The site on this target, a DUF5666 domain-containing protein from a Verrucomicrobiota bacterium, posed a problem of mixed chemistry. Its strands and loops offered small residues, exposed backbone and a few greasy side chains, interspersed with acids and lysines. A 66-residue helical minibinder had to cover that surface while accommodating its polar groups.

Target sequence: MTTRALIFASAFCLTTLAFAQPTTNSPDPAAGAEMTGTIKEYTAGSALVLETLAPSEPVQFKLSKNVTYADKDGKTIEAAGLTMNQKVRVHYTKVGGDNVADKVTLIGN

Starting binder: SNEEREELEEEIRILEEDLRKNQRALQRAQAAAAQGPSAEVLEFIAMYQRNIRNFQAGILRRRLQQ

Predicted structure:
């Protein structure tokens, strides 16, 4: 005589809380990194190439549509204010392996 | 889903490569500082250290989502 006992109550009721990512005023590391260097190539609205201390290879950035530019005092400037051989600090994110710059700040002559 | 897991793994690989680049850059900047520190070299060191912390946190966060 085979006895079958079917005792599996429904799963534990889970609350359906829609979380945005939990946490934190902590920056999203994939959303933010910095690079300081000297402008080696610049195409307004498109691309920026920096030469850095190390590695010696140039680093290429794509410019975000919403990229902003600032002078060393923090005042907003236009894209035309960038020229070759200026020292800048670039804030960028990684998007599919690309460096996408969203802010470029002049930091030196 | 498998697609979401694969995206997280790819993001982790990208972040790990940039982490390694920043670790090597930090090592070179620290060697330069040992030969003669300057405000510029110390600023590069601080930048690479911030980037490393950010990439490490991003990698950890993604691993915890798996």
């Amino acid at each position: 005589m085979t006895t079958r006992a079917l005792i599996f109550a429904s799963a534990f009721c889970l609350t359906t809380l829609a979380f945005a990512q939990p946490t934190t005023n902590s920056p999203d590391p994939a959303a933010g990194a910095e690079m300081t260097g000297t402008i080696k190539e610049y195409t307004a609205g498109s691309a920026l190439v920096l030469e850095t201390l190390a590695p010696s290879e140039p680093v290429q950035f794509k410019l975000s549509k919403n990229v902003t530019y600032a002078d060393k005092d923090g005042k907003t400037i236009e894209a035309a204010g960038l020229t070759m051989n200026q020292k800048v600090r670039v804030h960028y994110t990684k998007v599919g392996g690309d460096n996408v710059a969203d802010k470029v700040t002049l930091i030196g002559n | 889903s498998n697609e979401e897991r694969e995206e997280l793994e790819e993001e982790i690989r990208i972040l790990e490569e940039d982490l390694r680049k920043n670790q090597r850059a930090l090592q070179r900047a620290q060697a330069a500082a040992a030969q003669g520190p300057s405000a510029e070299v110390l600023e590069f060191i601080a930048m690479y250290q911030r980037n490393i912390r950010n990439f490490q946190a991003g990698i950890l966060r993604r691993r915890l989502q798996q």

All structures and binding effects described here were computed, and none was measured in a laboratory. Each variant was made from, and compared with, the best design up to that point, called the reference.

## Variant 1: positions 32 and 48

The binder carrying p.Ala32Met and p.Tyr48Phe was predicted to outperform the starting design, and became the reference. In helix 1, Ala32 had lacked a stable partner, whereas the longer Met32 reached the target's Leu53. In helix 2, position 48 traded a glancing contact with target Ala54 for one with Met35. The pose shifted, and binder Leu15 left target Ala30. Added hydrophobic contact may have helped, but neither swap was tested alone.

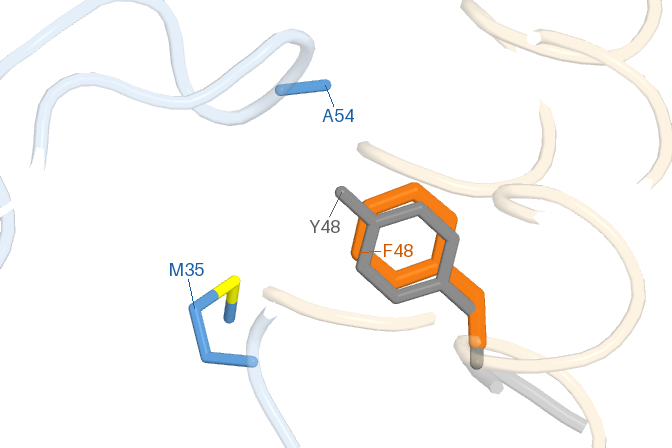
The p.Tyr48Phe swap near target Met35 and Ala54, with the old side chain gray, the new one orange and target residues blue. Each close-up shows one of several predicted models, with close polar atoms joined by dashes; the text follows the consensus of the predictions, so the two can differ.

## Variant 2: position 14

In the binder, p.Ile14Glu was expected to lower affinity sharply, and was discarded. Ile14, in helix 1, had rested against the target's Lys94, Gly96 and Gly97. With glutamate, no reliable complex emerged. Despite the nearby lysine, this spot seemed to need a nonpolar group.

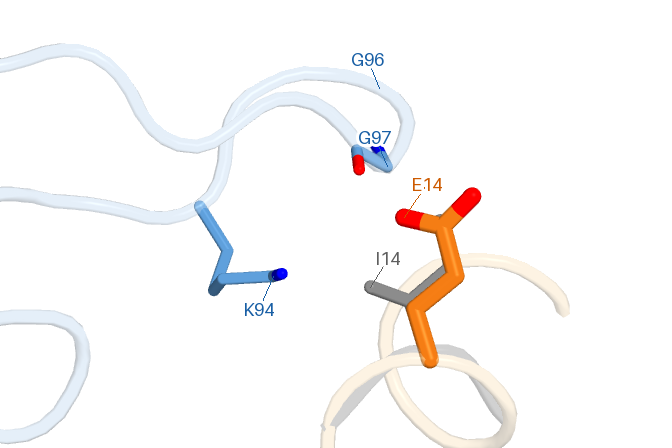
The p.Ile14Glu swap, overlaid on the reference pose, with target Lys94, Gly96 and Gly97.

## Variant 3: position 62

The binder was changed by p.Arg62Trp. Predicted binding was impaired, so arginine stayed. Near the end of helix 2, Arg62 had formed a salt bridge with target Asp28. Tryptophan lay against the same aspartate but could not balance its charge, which probably explained the loss.

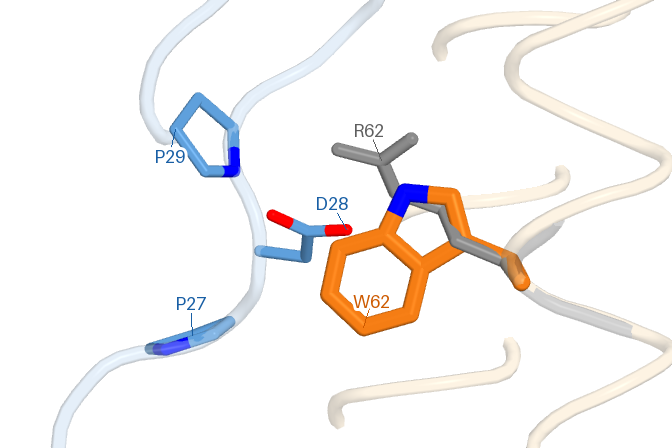
The p.Arg62Trp swap beside target Pro27, Asp28 and Pro29, with the old binder overlaid on the new pose.

## Variant 4: positions 15 and 18

With p.Leu15Val and p.Asp18Arg, the complex was modelled as far less tight than the reference, and both swaps were dropped. Both helix 1 residues had touched target Lys94, with Asp18 also forming a salt bridge. The variant could not be placed with confidence. Arginine might have repelled the lysine, and valine might have fallen short of it; the effects were not separated.

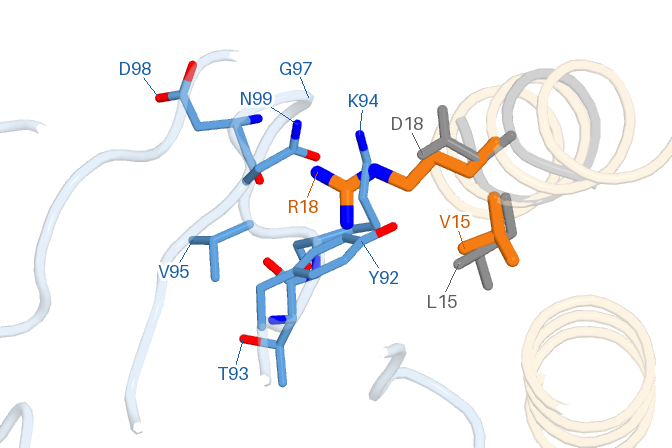
The p.Leu15Val and p.Asp18Arg swaps, overlaid on the reference pose, near target Tyr92, Lys94 and Asn99.

## Variant 5: position 48

The p.Phe48Trp variant's affinity was estimated to be lower than the reference's, so phenylalanine remained. Tryptophan made fuller contact with target Met35, but the pose moved. Binder Met47 lost its contact with target Glu34, and binder Asn51 and Phe55 both left target Ala33. The larger ring apparently gained locally at its neighbours' expense.

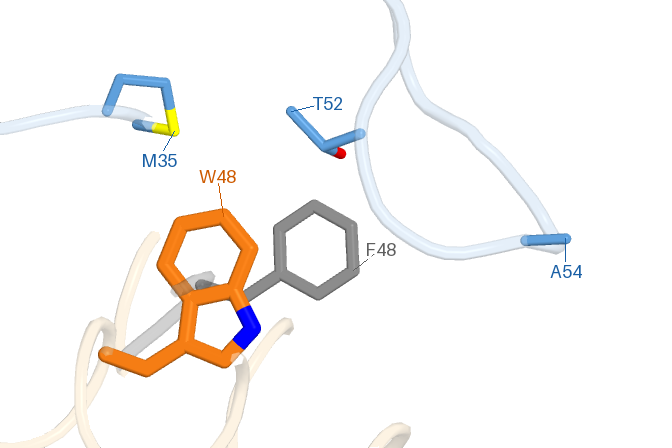
The p.Phe48Trp swap with target Met35, Thr52 and Ala54.

## Variant 6: position 51

The binder bearing p.Asn51Met was predicted to underperform the reference badly, and was set aside. Asn51, in helix 2, had sat against target Ala33 and hydrogen-bonded to the backbone of Glu34. Methionine gave no dependable pose, plausibly because its longer, nonpolar side chain could not satisfy that backbone.

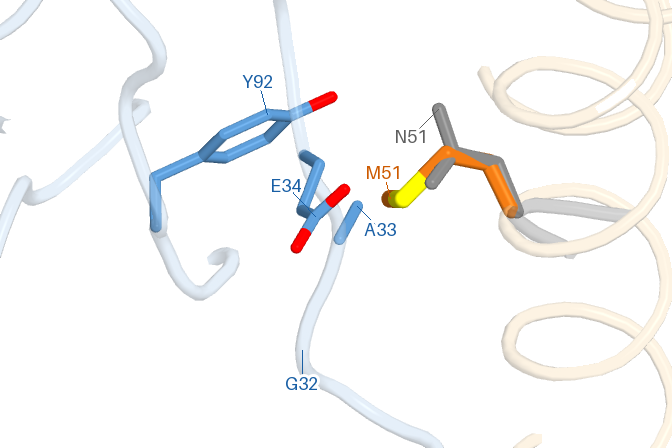
The p.Asn51Met swap, overlaid on the reference pose, with target Gly32, Ala33, Glu34 and Tyr92.

## Variant 7: positions 44 and 58

Together, p.Phe44Tyr and p.Gly58Ala were expected to raise affinity, and both helix 2 swaps were kept. Tyr44 preserved phenylalanine's contacts with target Thr36 and Leu53, added Thr52, and hydrogen-bonded to the backbones of Thr36 and Leu53. Ala58 met target Ala31, where glycine had had no consistent partner. The pose shifted, breaking binder Arg61's salt bridge to target Asp28. The new hydroxyl suited the exposed backbone, but alanine, which also favors helices, may have contributed.

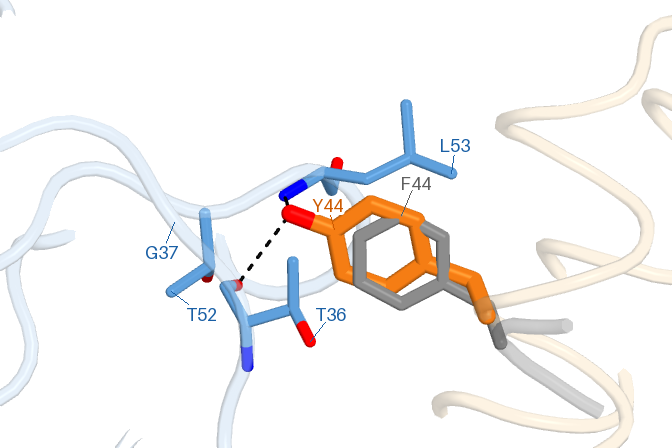
The p.Phe44Tyr swap with target Thr36, Gly37, Thr52 and Leu53.

## Variant 8: positions 40 and 54

The binder was altered by p.Glu40Gln and p.Asn54Thr. No net effect on binding was predicted, and the reference stood. Gln40 gave up the salt bridge to target Lys87, while Thr54 replaced a hydrogen bond to target Gly32's backbone with contact against Pro29. Binder Tyr44 also lost its bond to target Leu53, and binder Phe48 a contact with target Ala54. These contacts did not explain why so much loss was tolerated.

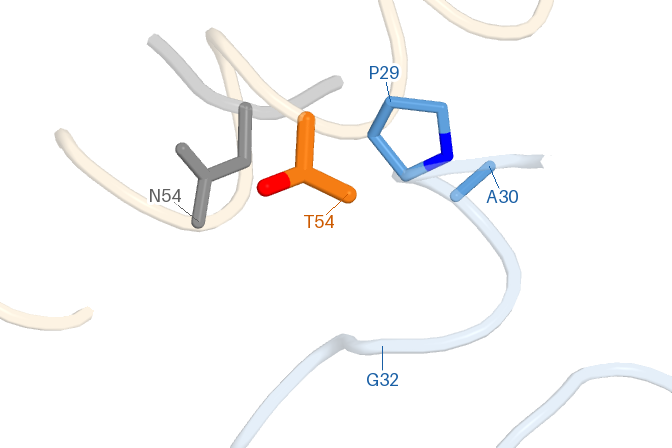
The p.Asn54Thr swap with target Pro29, Ala30 and Gly32.

## Variant 9: position 22

The p.Asn22Gln complex was computed to hold about as tightly as the reference, and the swap was not adopted. Asn22, in helix 1, had made no lasting target contact. Glutamine, one methylene longer, only grazed the target's Met35 and Tyr92, apparently too lightly to matter.

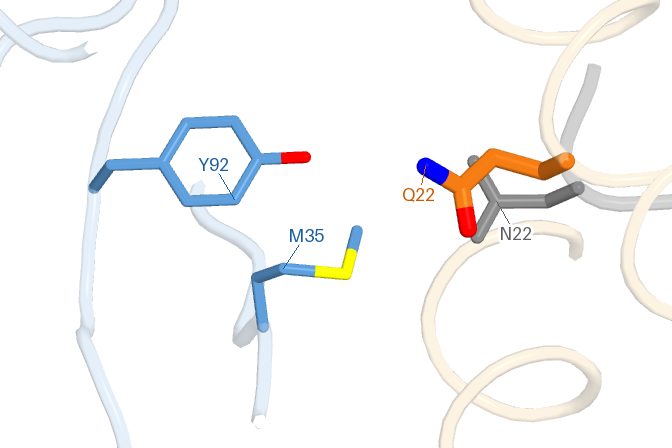
The p.Asn22Gln swap with target Met35 and Tyr92.

## Variant 10: positions 44 and 48

With p.Tyr44Trp and p.Phe48Asp, estimated affinity was lower than the reference's, and neither swap was retained. The binder took a different pose. Tyr44's contacts around target Thr36 and Leu53 gave way to Trp44 contacts with target Ala31 and Lys94, including a hydrogen bond to the lysine's backbone. Phe48 had covered target Met35 and Ala54, whereas Asp48 only brushed Gly32 and Ala33. Losing the hydroxyl, bringing charge to a nonpolar patch, or both could have displaced the binder.

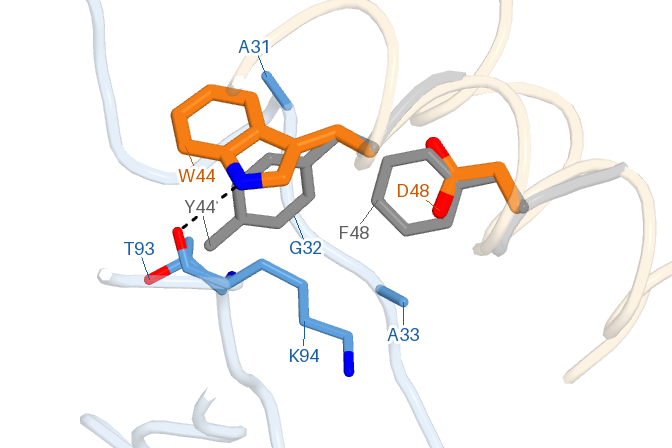
The p.Tyr44Trp and p.Phe48Asp swaps near target Ala31, Gly32, Ala33 and Lys94, with the old binder overlaid on the new pose.

## Variant 11: position 25

The binder carrying p.Ala25Ser was predicted to outperform the reference by a wide margin, and replaced it. In helix 1, Ala25 had only skimmed target Ala54, while serine settled against it. Binder Arg61 also regained its salt bridge to target Asp28. A snugger fit may have helped, but these modest changes did not account for the size of the gain.

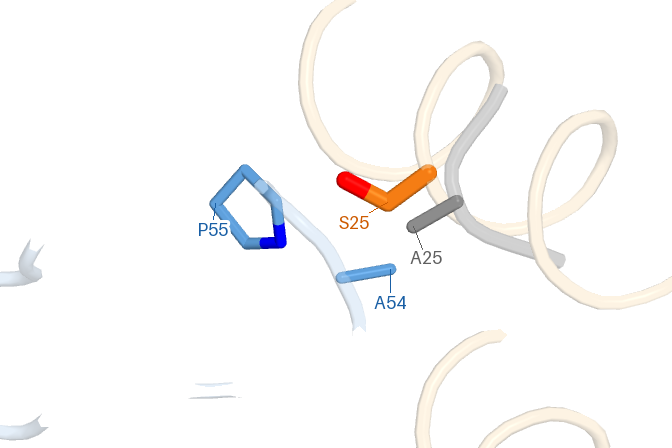
The p.Ala25Ser swap with target Ala54 and Pro55.

## Variant 12: position 55

In the binder, p.Phe55Ala was expected to reduce affinity severely, and was rejected. Phe55, in helix 2, had lain against target Ala33 and Lys94. Alanine yielded no trustworthy placement, suggesting that the ring filled a space that a methyl group could not.

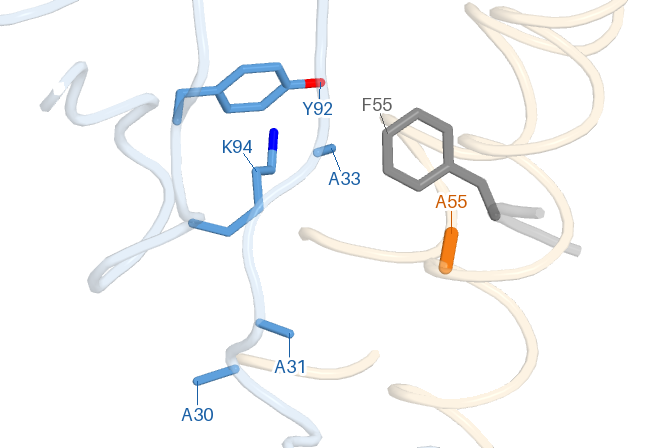
The p.Phe55Ala swap, overlaid on the reference pose, with target Ala33, Tyr92 and Lys94.

## Variant 13: position 29

The binder was changed by p.Ala29Val. Predicted binding was enhanced, and this became the reference. Ala29, in helix 1, had not engaged the target steadily. Valine reached the target's Leu53, probably burying more of that hydrophobic side chain.

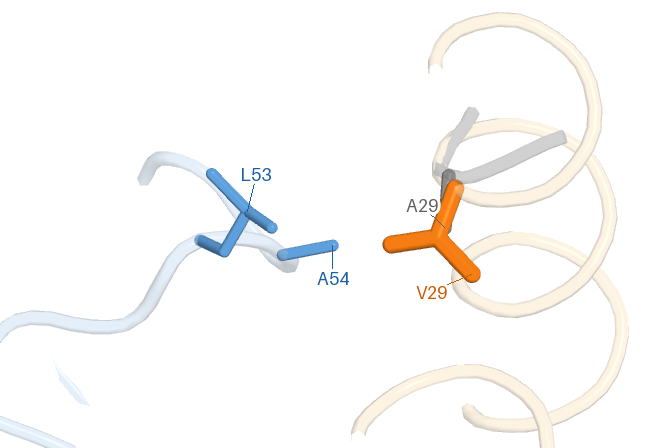
The p.Ala29Val swap with target Leu53 and Ala54.

## Variant 14: position 61

The p.Arg61Glu complex was modelled as about as tight as the reference, which was left unchanged. Arg61 had leaned on target Asp28 and paired with its charge; glutamate merely grazed Pro29. Tolerance of a charge reversal implied that this salt bridge contributed little, and made its return an unlikely explanation for variant 11.

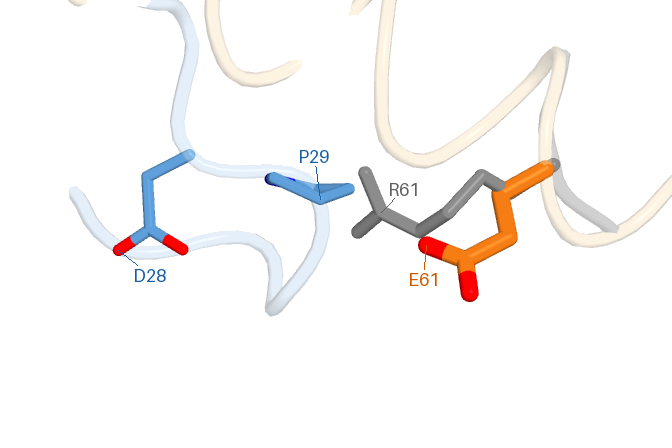
The p.Arg61Glu swap with target Asp28 and Pro29.

## Variant 15: positions 41 and 51

The affinity of the variant with p.Val41Ile and p.Asn51Ser was estimated to fall below the reference's, so both were abandoned. Ile41, like valine, scarcely reached target Leu53. Ser51 kept the hydrogen bond to target Glu34's backbone but lost contact with Ala33. Target Lys87 switched its salt bridge from binder Glu40 to Glu43. Serine may have been too small, although the paired swaps left the cause uncertain.

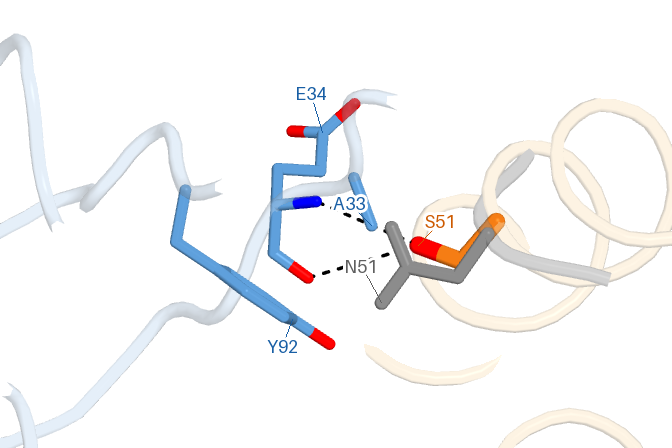
The p.Asn51Ser swap with target Ala33, Glu34 and Tyr92.

## Variant 16: position 54

The binder bearing p.Asn54Pro was predicted to underperform the reference, and was not kept. Asparagine's hydrogen bond to target Gly32's backbone gave way to faint contacts with Ala31 and Gly32, and binder Phe55 lost target Lys94. Since variant 8 had tolerated losing that bond, proline's tendency to distort a helix seemed the likelier cause.

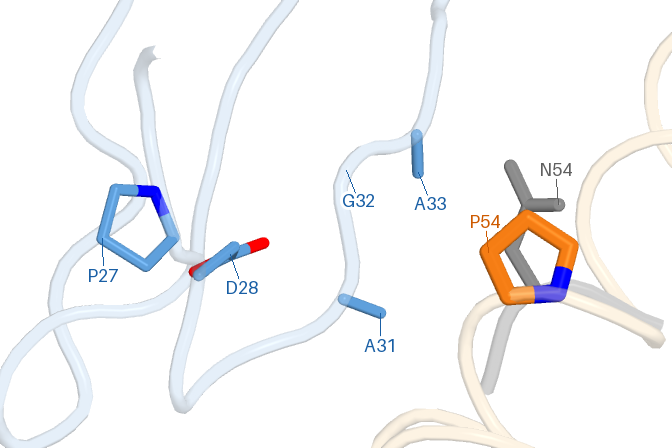
The p.Asn54Pro swap with target Asp28, Ala31, Gly32 and Ala33.

## The resulting design

Variant 13 was the best overall, with a confidently modelled interface and predicted binding far better than the start's. It carried p.Ala25Ser, p.Ala29Val, p.Ala32Met, p.Phe44Tyr, p.Tyr48Phe and p.Gly58Ala.

Final binder: SNEEREELEEEIRILEEDLRKNQRSLQRVQAMAAQGPSAEVLEYIAMFQRNIRNFQAAILRRRLQQ

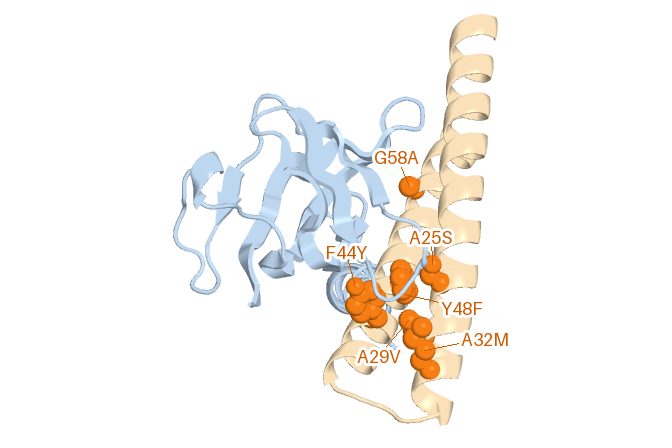
The whole final complex, with the target pale blue, the binder pale orange and side chains that differ from the start as orange spheres.

## What the predictions favored

Around the target's Lys94, the predictions favored nonpolar bulk from binder Ile14 and Phe55, supported by Leu15 and acidic Asp18, a pair tested only together. At the target's Leu53 and Ala54, they favored small Ser25 and hydrophobic Val29 on the binder, with Met32 alongside. Along the target's strand from Ala33 to Thr36, the preferred binder residues combined close fit with backbone hydrogen bonding: Tyr44 for its ring and hydroxyl, Phe48 for moderate aromatic bulk, and Asn51 for its compact amide. Binder Met47 and Arg50 also met this strand but were never varied.

Salt bridges mattered unevenly. Those from binder Glu40 and Arg61 appeared dispensable, whereas arginine was preferred to tryptophan at 62. On the binder, the predictions argued against an acid at 14, tryptophan at 48, methionine at 51, proline at 54 and alanine at 55. They also disfavored the pairings of Val15 with Arg18, Trp44 with Asp48, and Ile41 with Ser51.